# Designing an antibody Fv against a phage envelope protein

This site on a phage envelope protein from bacteria poses a problem of mixed chemistry. Its helices present histidines, tyrosines and an isoleucine among charged side chains, while its loops expose amides, a carboxylate and bare backbone. A binder has to cover the nonpolar surface while replacing the hydrogen bonds that the polar groups would otherwise make with water.

Target sequence: MFTVDQIEQAHSKVKSGADFPKYIAEIRQMGVTAFEIWVKDGHTIYFGEDGFQAKSLPQYDALVINDECDRKRFIHYLKIHQQGQTDFYTFCYHCAETGIEKWFVSLDDMLCFYFDKASIEVLEERIPH

Starting Fv: VH: QVQLVQSGAEVKKPGSSVKVSCKASGYDVDDLSIHWVRQAPGQGLEWMGWIDFEYGDSQYNEKFKGRVTITADKSTSTAYMELSSLRSEDTAVYYCARAERGLFYWGQGTTVTVSS VL: DIQMTQSPSSLSASVGDRVTITCKASQNIYSKLAWYQQKPGKAPKSLISSASTLQSGVPSRFSGSGSGTDFTLTISSLQPEDFATYFCQQYSRLPYTFGQGTKVEIK

Backbone model:
């Protein structure tokens, strides 16, 4: 249905925060219903209808995810990342350090969920719109 | 917002070390992270490293790794950058800065001169 | 590391002129680009974030555009107080890197 190249091409058109809703609308029209980012290597799995998936390439050499989750420390690292103080790799490194294995974005619900290695939800937040 | 005030100018000999301080003040210090950037005379800006005050996590530009140590003291809201094994090419203005939404808000700068 | 290349390195213009400065990234930085103004002996001052978002208190004659690898700072009508050096900076990935700077001189 859709390809990672199509999604990345749509993402490359985002010039400012004002373009984010347009990007979301565009990938939803391609059939993307959700996606998740895996902290181990930064790859993304994009989900569509009827179990369709597309997987991106790894973005970095594998990180070791801490077996123990530190929710308080993770929330701090997430906050400074959302403030623009850290780049994507640094945020993923902080996720690994605090025991976060992945985060999942539901485009239908506009919610983001963060999970530890036991697949336990650590944090849920609304995606800014 | 956060005001950043740096220590005064320094003159150092090659092979020595310098430690520059950056004191933050303002109501948002609980989420404080400080970046260090330098500028040699007539040249561009170089990012040196970064530290998180709350947990002391830091990252360094590979160019300076092994010579730079960035520390923070949350109780005094002060960050420090120490550069060792100084060379003449380390002569520069050293800035601390806070990033917010991808922008740096800069301290006044500290001139470090390395000469015999 | 992501290399940032500015052009020109310097330019001379008259008050009222339109000035354009370009910045090219060695790889895709999306819109994670900032522009700074620096006057002699002063710290850099923030002008633009996210390639095109003008900071509070910055005159509307300044604008930014671009995404991906090619970015532009424009001063629509140069004023005497705009005599300065301008830098671009990417914040897509550490180490954050800066362009070499563009010195704007008024004739």
């Amino acid at each position: 249905m859709f390809t990672v190249d199509q999604i990345e091409q749509a993402h490359s058109k985002v010039k400012s925060g004002a373009d984010f809703p347009k990007y979301i609308a565009e990938i939803r029209q391609m059939g993307v219903t959700a996606f998740e980012i895996w902290v181990k290597d930064g790859h993304t799995i994009y989900f569509g209808e009827d179990g369709f998936q597309a997987k991106s390439l790894p973005q970095y050499d594998a990180l070791v995810i801490n077996d123990e989750c530190d929710r308080k420390r993770f929330i701090h690292y997430l906050k400074i990342h959302q403030q623009g103080q850290t780049d994507f790799y640094t945020f993923c490194y902080h996720c690994a350090e605090t025991g976060i294995e992945k985060w999942f974005v539901s485009l239908d619900d506009m919610l983001c969920f963060y999970f530890d290695k036991a697949s336990i939800e650590v944090l849920e937040e609304r995606i800014p719109h | 917002q956060v005001q950043l005030v740096q220590s005064g100018a320094e003159v150092k000999k090659p092979g020595s070390s310098v430690k520059v301080s950056c004191k933050a003040s303002g109501y948002d210090v609980d989420d404080l992270s400080i970046h260090w950037v330098r500028q040699a005379p007539g040249q561009g800006l170089e990012w040196m490293g970064w530290i998180d005050f709350e947990y002391g996590d830091s990252q360094y530009n590979e160019k300076f790794k092994g010579r730079v140590t960035i520390t923070a003291d949350k109780s005094t809201s002060t960050a420090y950058m120490e550069l060792s094994s100084l060379r003449s090419e380390d002569t520069a203005v050293y800035y601390c800065a806070r990033a917010e939404r991808g922008l740096f808000y800069w301290g006044q700068g500290t001139t470090v001169t390395v000469s015999s | 590391d992501i290399q940032m290349t500015q052009s020109p390195s310097s330019l001379s213009a008259s008050v009222g002129d339109r000035v354009t400065i370009t910045c090219k990234a060695s790889q895709n930085i999306y819109s994670k680009l900032a522009w700074y103004q620096q006057k002699p002996g002063k710290a850099p001052k923030s002008l633009i974030s996210s390639a095109s978002t003008l900071q509070s208190g910055v005159p509307s004659r300044f604008s930014g555009s671009g995404s991906g690898t090619d970015f532009t700072l424009t001063i629509s009508s140069l004023q005497p107080e705009d005599f300065a050096t301008y830098f671009c900076q990417q914040y897509s990935r550490l180490p954050y890197t800066f362009g070499q700077g563009t010195k704007v001189e008024i004739k």

All structures and binding outcomes here come from computation, and none has been measured. Binder residues are marked HC (heavy chain) or LC (light chain), unmarked residues belong to the target, and numbering is sequential along each chain. Each variant is compared with its parent, the best design so far.

In the starting model, HC CDR1 meets Lys79 and Gln85, HC CDR2 lies across the helical surface around His76 and His94, and both CDR3 loops approach the stretch from Gln83 to Asp87. LC CDR1 reaches toward Lys15.

## 1. HC His35 and LC Ser31

HC histidine 35 to aspartate, together with LC serine 31 to phenylalanine, gives a predicted loss, so the parent stays. In the parent, HC His35 only grazes Gln85, while LC Ser31 hydrogen-bonds to the Val14 backbone and rests against Lys15. Phenylalanine cannot supply that bond, but the variant has no reliable pose, and either substitution could be responsible.

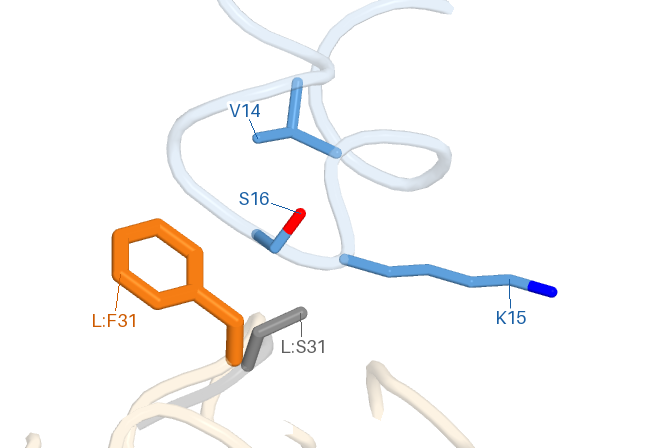
LC serine 31 to phenylalanine is overlaid on the parent's pose near Val14, Lys15 and Ser16, with the old side chain gray, the new one orange and target residues blue. These views use one predicted model apiece and draw its polar contacts as dashes; the description keeps to bonds found in a majority of the models.

## 2. LC Ser50

LC serine 50 to phenylalanine leaves the prediction about level and is not kept. Both side chains make only glancing contact with Lys15 from this CDR2 position, so the ring apparently finds little extra surface to cover.

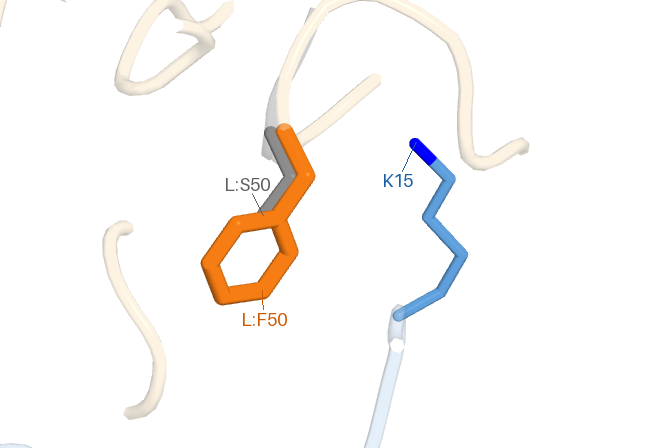
LC serine 50 to phenylalanine is shown beside Lys15, with the parent overlaid on the variant's pose.

## 3. HC Tyr55 and HC Asp57

Combining HC tyrosine 55 to alanine with HC aspartate 57 to threonine brings a predicted loss, and both are dropped. In the parent's CDR2, HC Tyr55 lies against Arg73 and His76, and HC Asp57 hydrogen-bonds to His94 while sitting near the like charge of Glu97. The variant cannot be placed with confidence. Losing the aromatic cover may outweigh any relief of repulsion, though the pair does not separate these effects.

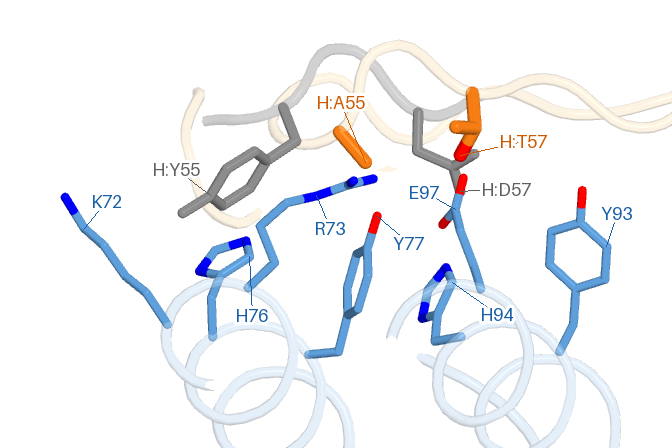
HC tyrosine 55 to alanine and HC aspartate 57 to threonine are shown with Arg73, His76, His94 and Glu97.

## 4. LC Ser31 and LC Arg93

LC serine 31 to tryptophan and LC arginine 93 to tyrosine produce a predicted loss, leaving the parent in place. The first removes the small polar side chain bonded to the Val14 backbone, and the second replaces a CDR3 residue that leans on Tyr89. Either ring might fit poorly, but the new contacts are uncertain.

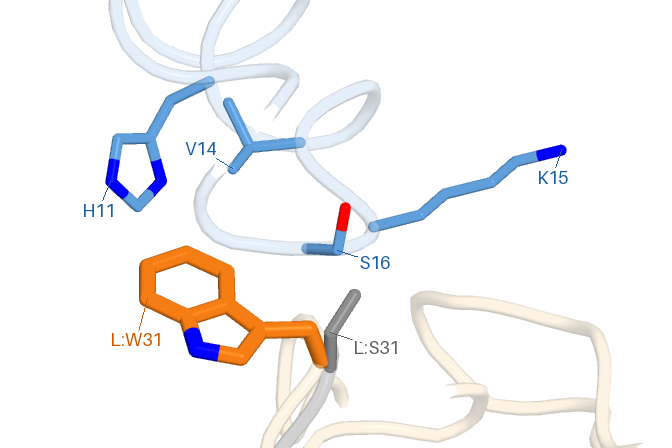
LC serine 31 to tryptophan is overlaid on the parent's pose near His11, Val14 and Lys15.

## 5. HC Leu32 and HC Gly102

HC leucine 32 to isoleucine and HC glycine 102 to leucine produce a predicted gain, and this variant becomes the parent. HC Gly102 in CDR3 only brushes Gly84, whereas HC Leu102 forms a backbone-to-backbone hydrogen bond with it and packs against Gly84, Thr86 and Asp87. HC position 32 goes from no consistent contact to a faint one with Gln85. At Asp87, a hydrogen bond from LC Tyr96 replaces one from the LC Leu94 backbone.

A closer fit between HC CDR3 and the target loop is a plausible explanation, although neither substitution is tested alone.

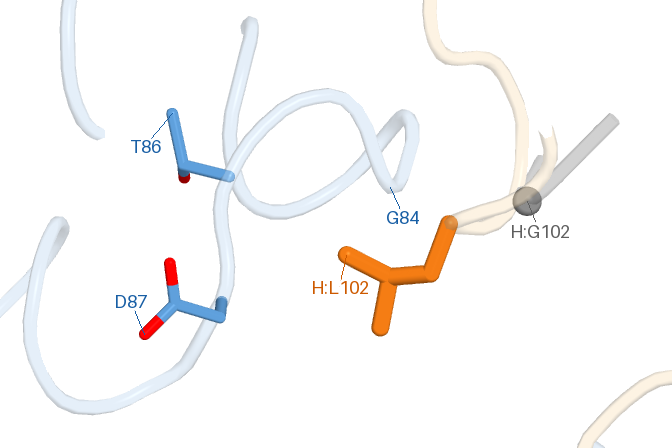
HC glycine 102 to leucine is shown with Gly84, Thr86 and Asp87.

## 6. HC Arg101 and HC Leu102

With HC arginine 101 to tyrosine and HC leucine 102 to tyrosine, the result is a predicted loss, and neither is retained. In the parent, the HC Arg101 backbone bonds to those of Gln83 and Gly84, and the HC Leu102 backbone to that of Gly84. Tyrosine has the same backbone groups, but adjacent rings might disturb their alignment. No dependable pose is available to check this.

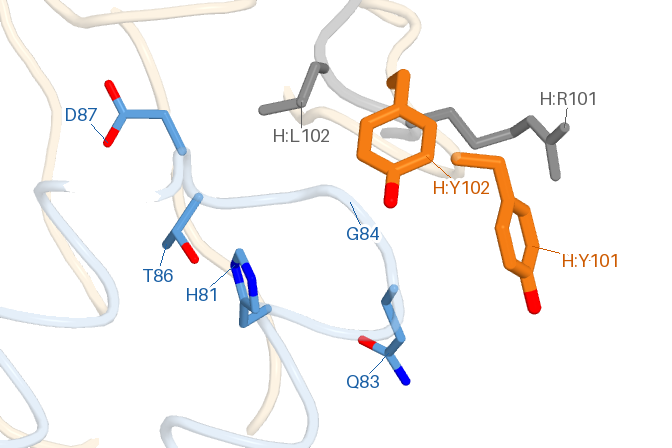
HC arginine 101 to tyrosine and HC leucine 102 to tyrosine appear with Gln83, Gly84, Thr86 and Asp87.

## 7. HC Asp31 and LC Tyr96

HC aspartate 31 to phenylalanine plus LC tyrosine 96 to phenylalanine causes a large predicted loss, and the parent stands. HC Asp31 packs against Lys79, forms a salt bridge with it and bonds to Gln85 through its backbone. LC Tyr96 both touches and hydrogen-bonds to Asp87. The variant's geometry is unresolved, but removing the carboxylate and the hydroxyl probably deprives Lys79 and Asp87 of their polar partners.

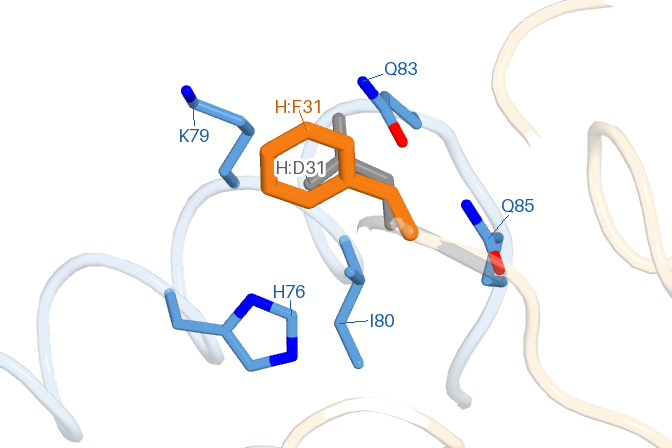
HC aspartate 31 to phenylalanine is shown with His76, Lys79 and Gln85.

## 8. HC Asp31 and HC Asp57

Pairing HC aspartate 31 to glutamate with HC aspartate 57 to valine leads to a predicted loss, so the pair is set aside. Glutamate keeps the charge that suits Lys79 but carries it one carbon farther out, while valine gives up the hydrogen bond to His94. Either could matter, and the modelled complex is too uncertain to say which.

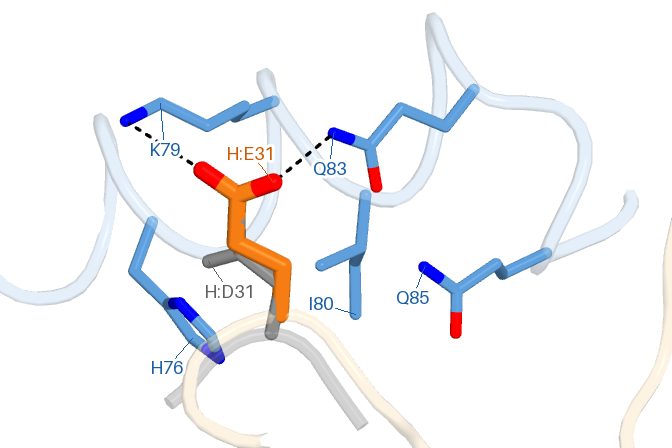
HC aspartate 31 to glutamate is shown with His76, Lys79 and Gln85.

## 9. HC Glu100

HC glutamate 100 to lysine gives a large predicted loss and is discarded. The parent's contacts do not explain this, since HC Glu100 only skims Gln83 and Gly84, and the variant has no trustworthy pose. Reversing the charge beside HC Arg101 might alter the shape of CDR3 or weaken attraction to the site's basic residues.

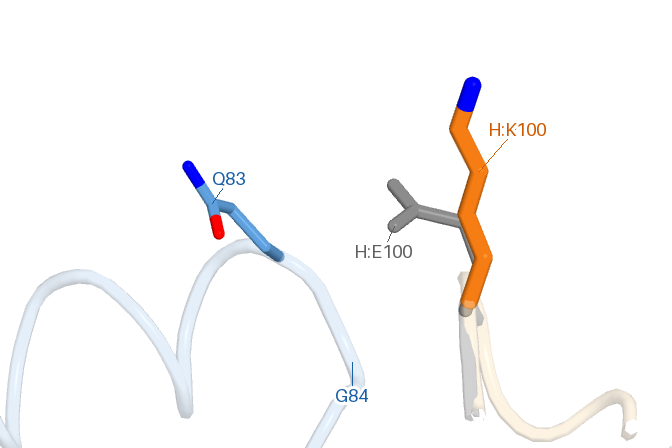
HC glutamate 100 to lysine is overlaid on the parent's pose near Gln83 and Gly84.

## 10. HC Leu102 and LC Thr53

HC leucine 102 to phenylalanine with LC threonine 53 to serine makes no clear predicted difference, and the parent stays. HC Phe102 keeps the backbone bond and packing with Gly84, but not leucine's packing against Thr86 and Asp87. LC position 53 remains marginal, grazing Ser16 as well as Lys15. This suggests that the contact with Gly84 matters more than the exact side chain.

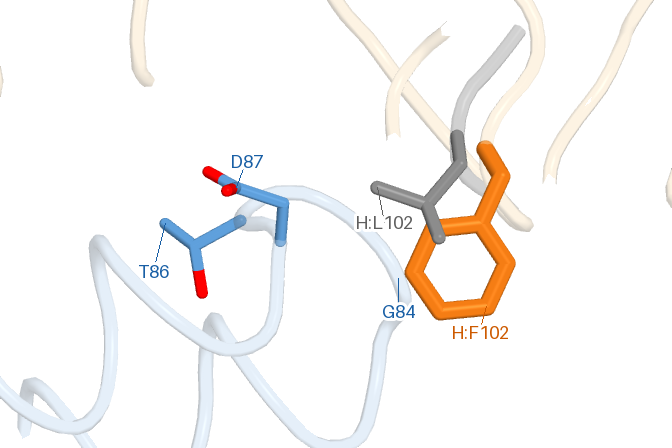
HC leucine 102 to phenylalanine is shown with Gly84, Thr86 and Asp87.

## 11. LC Ser50

Changing LC serine 50 to leucine yields a predicted loss, so serine remains. It scarcely reaches Lys15 in the parent, and leucine's contacts cannot be assigned. Bulk alone is a poor explanation, because phenylalanine is tolerated here on an earlier parent, and the cause remains unclear.

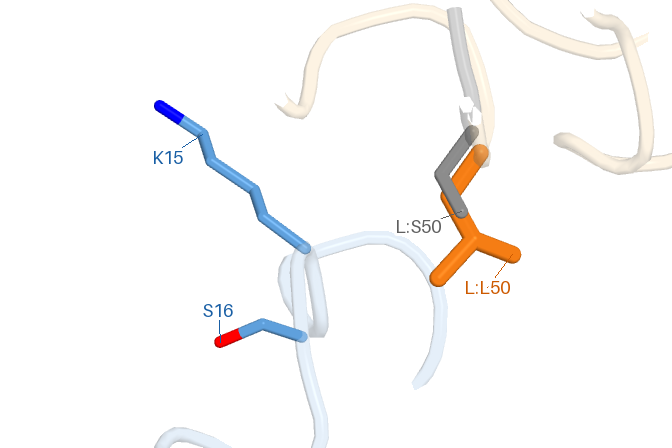
LC serine 50 to leucine appears beside Lys15 and Ser16.

## 12. LC Ser31

On its own, LC serine 31 to tryptophan is a predicted loss and is not carried forward. LC Ser31 hydrogen-bonds to Lys15 in this parent, whereas the variant settles into no convincing pose. As variants 1 and 4 also suggest, this position seems to suit a small polar side chain better than a large ring.

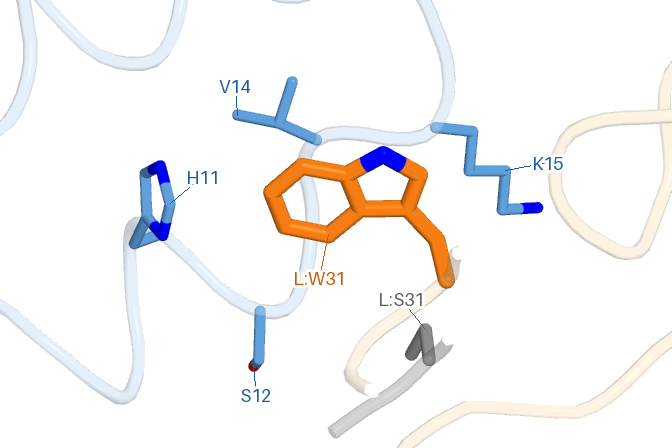
LC serine 31 to tryptophan is shown with His11, Ser12, Val14 and Lys15.

## 13. LC Tyr91

LC tyrosine 91 to phenylalanine brings a predicted gain and is carried forward. In CDR3, LC Tyr91 has only a slight contact with Asp87, while LC Phe91 packs against Gln85. The hydroxyl is the only difference, so removing it probably lets the ring settle against the loop without burying an unpartnered polar group.

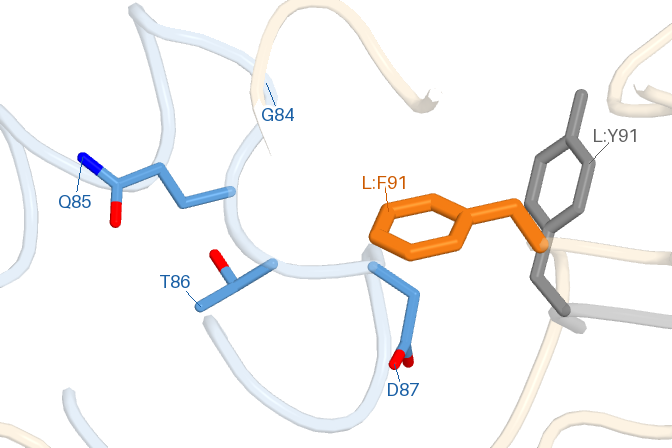
LC tyrosine 91 to phenylalanine is shown with Gly84, Gln85, Thr86 and Asp87.

## 14. LC Ser50

After LC serine 50 to threonine, predicted binding is essentially unchanged, and the parent is retained. In this parent, LC Ser50 rests on Lys15 and hydrogen-bonds to its backbone, whereas LC Thr50 only brushes it. That bond therefore appears to contribute little.

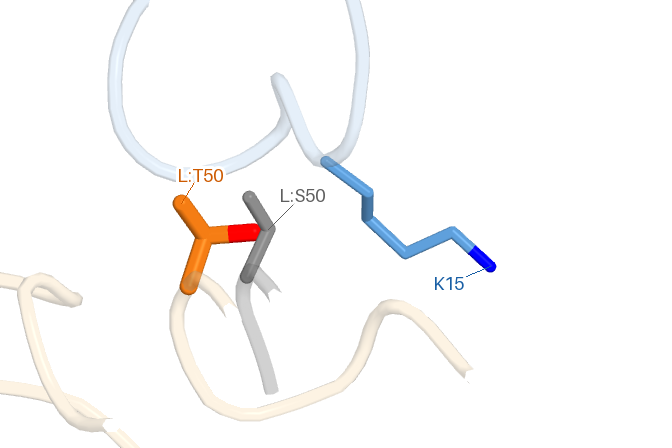
LC serine 50 to threonine appears beside Lys15.

## 15. HC Ser33 and LC Lys32

Together, HC serine 33 to leucine and LC lysine 32 to serine yield a predicted gain, and both pass into the parent. HC Ser33 hydrogen-bonds to Gln85. HC Leu33 holds that partner through its backbone and adds packing against Ile80, a natural match for an aliphatic side chain. LC Lys32 grazes Phe88, while LC Ser32 has no steady contact.

Elsewhere, HC Asp28 gains a salt bridge with Lys79, HC Asp31 a hydrogen bond to His76, and HC Asp52 one to Tyr77. The heavy chain seems to seat more closely, though either substitution could contribute.

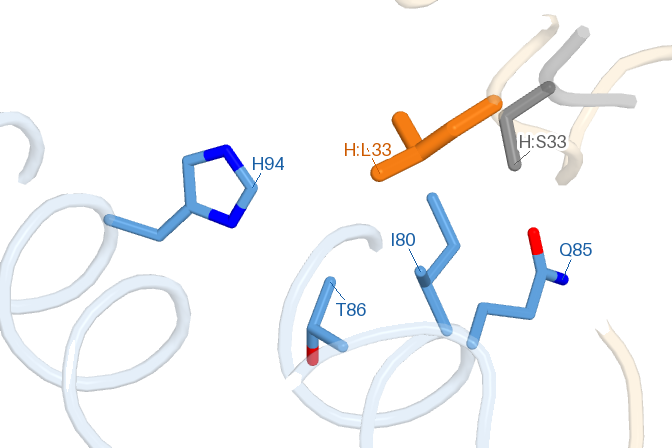
HC serine 33 to leucine is shown with Ile80, Gln85, Thr86 and His94.

## 16. HC Asp57 and LC Leu94

HC aspartate 57 to leucine with LC leucine 94 to proline gives a predicted gain, and both are kept. HC Asp57 hydrogen-bonds to Tyr93 and His94 but lies near the negative Glu97. HC Leu57 instead packs against Tyr93 and Glu97. LC Pro94 lies against Tyr89, where the leucine only skims Asp87 and Thr90. HC Leu33 also gains packing with His94, HC Trp50 with Tyr93, and LC Tyr96 bonds to Thr90, while HC Gln59 loses its bond and packing with Tyr93.

Trading repulsion for packing may help. However, variants 3 and 8 also remove this charge, alongside other substitutions, and lose ground, so leucine's shape or the proline may be what counts.

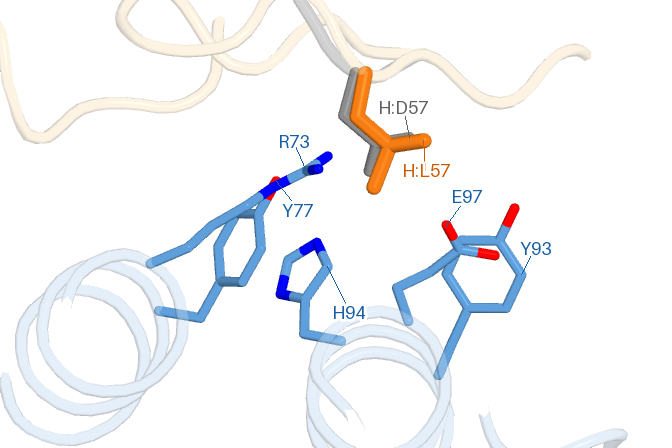
HC aspartate 57 to leucine is shown with Tyr93, His94 and Glu97.

## The resulting design

Variant 16 is the best design overall, with a large predicted gain over the start. It carries HC Ile32, HC Leu33, HC Leu57 and HC Leu102, together with LC Ser32, LC Phe91 and LC Pro94.

Final Fv: VH: QVQLVQSGAEVKKPGSSVKVSCKASGYDVDDILIHWVRQAPGQGLEWMGWIDFEYGLSQYNEKFKGRVTITADKSTSTAYMELSSLRSEDTAVYYCARAERLLFYWGQGTTVTVSS VL: DIQMTQSPSSLSASVGDRVTITCKASQNIYSSLAWYQQKPGKAPKSLISSASTLQSGVPSRFSGSGSGTDFTLTISSLQPEDFATYFCQQFSRPPYTFGQGTKVEIK

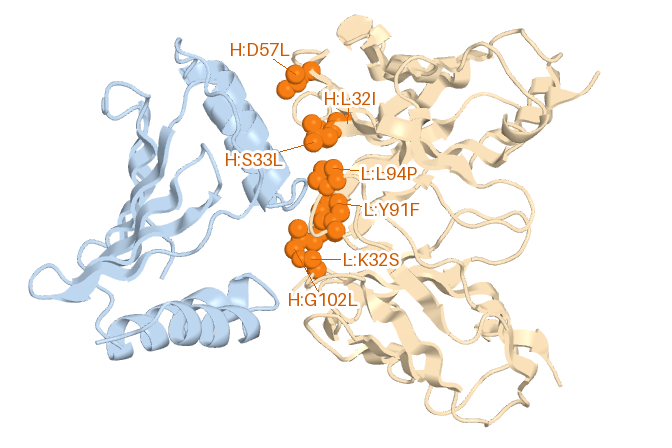
The final complex is shown with the target pale blue, the binder pale orange and the side chains that differ from the start as orange spheres.

## What this target wants from a binder

On the helices, the confidently modelled final interface favors acids with suitable partners: HC Asp28 and HC Asp31 at Lys79, and HC Asp52 at His76 and Tyr77. Around them, the predictions favor nonpolar and aromatic cover, with HC Leu33 on Ile80, HC Trp50 and HC Leu57 on Tyr93, HC Tyr55 on Arg73 and His76, and LC Pro94 on Tyr89.

From Gln83 to Asp87, they favor backbone pairing by HC Arg101 and HC Leu102, a plain ring at LC position 91 against Gln85, and a tyrosine at LC position 96 bonded to Asp87 and Thr90. Near Lys15, serine suits LC position 31, and nothing tried improves on it at LC position 50.

The predictions disfavor lysine at HC position 100, tryptophan at LC position 31 and leucine at LC position 50. Paired substitutions argue, less directly, against replacing HC Asp31, stripping the HC Tyr55 ring or the LC Tyr96 hydroxyl, placing tyrosines at both HC positions 101 and 102, and leaving an acid facing Glu97.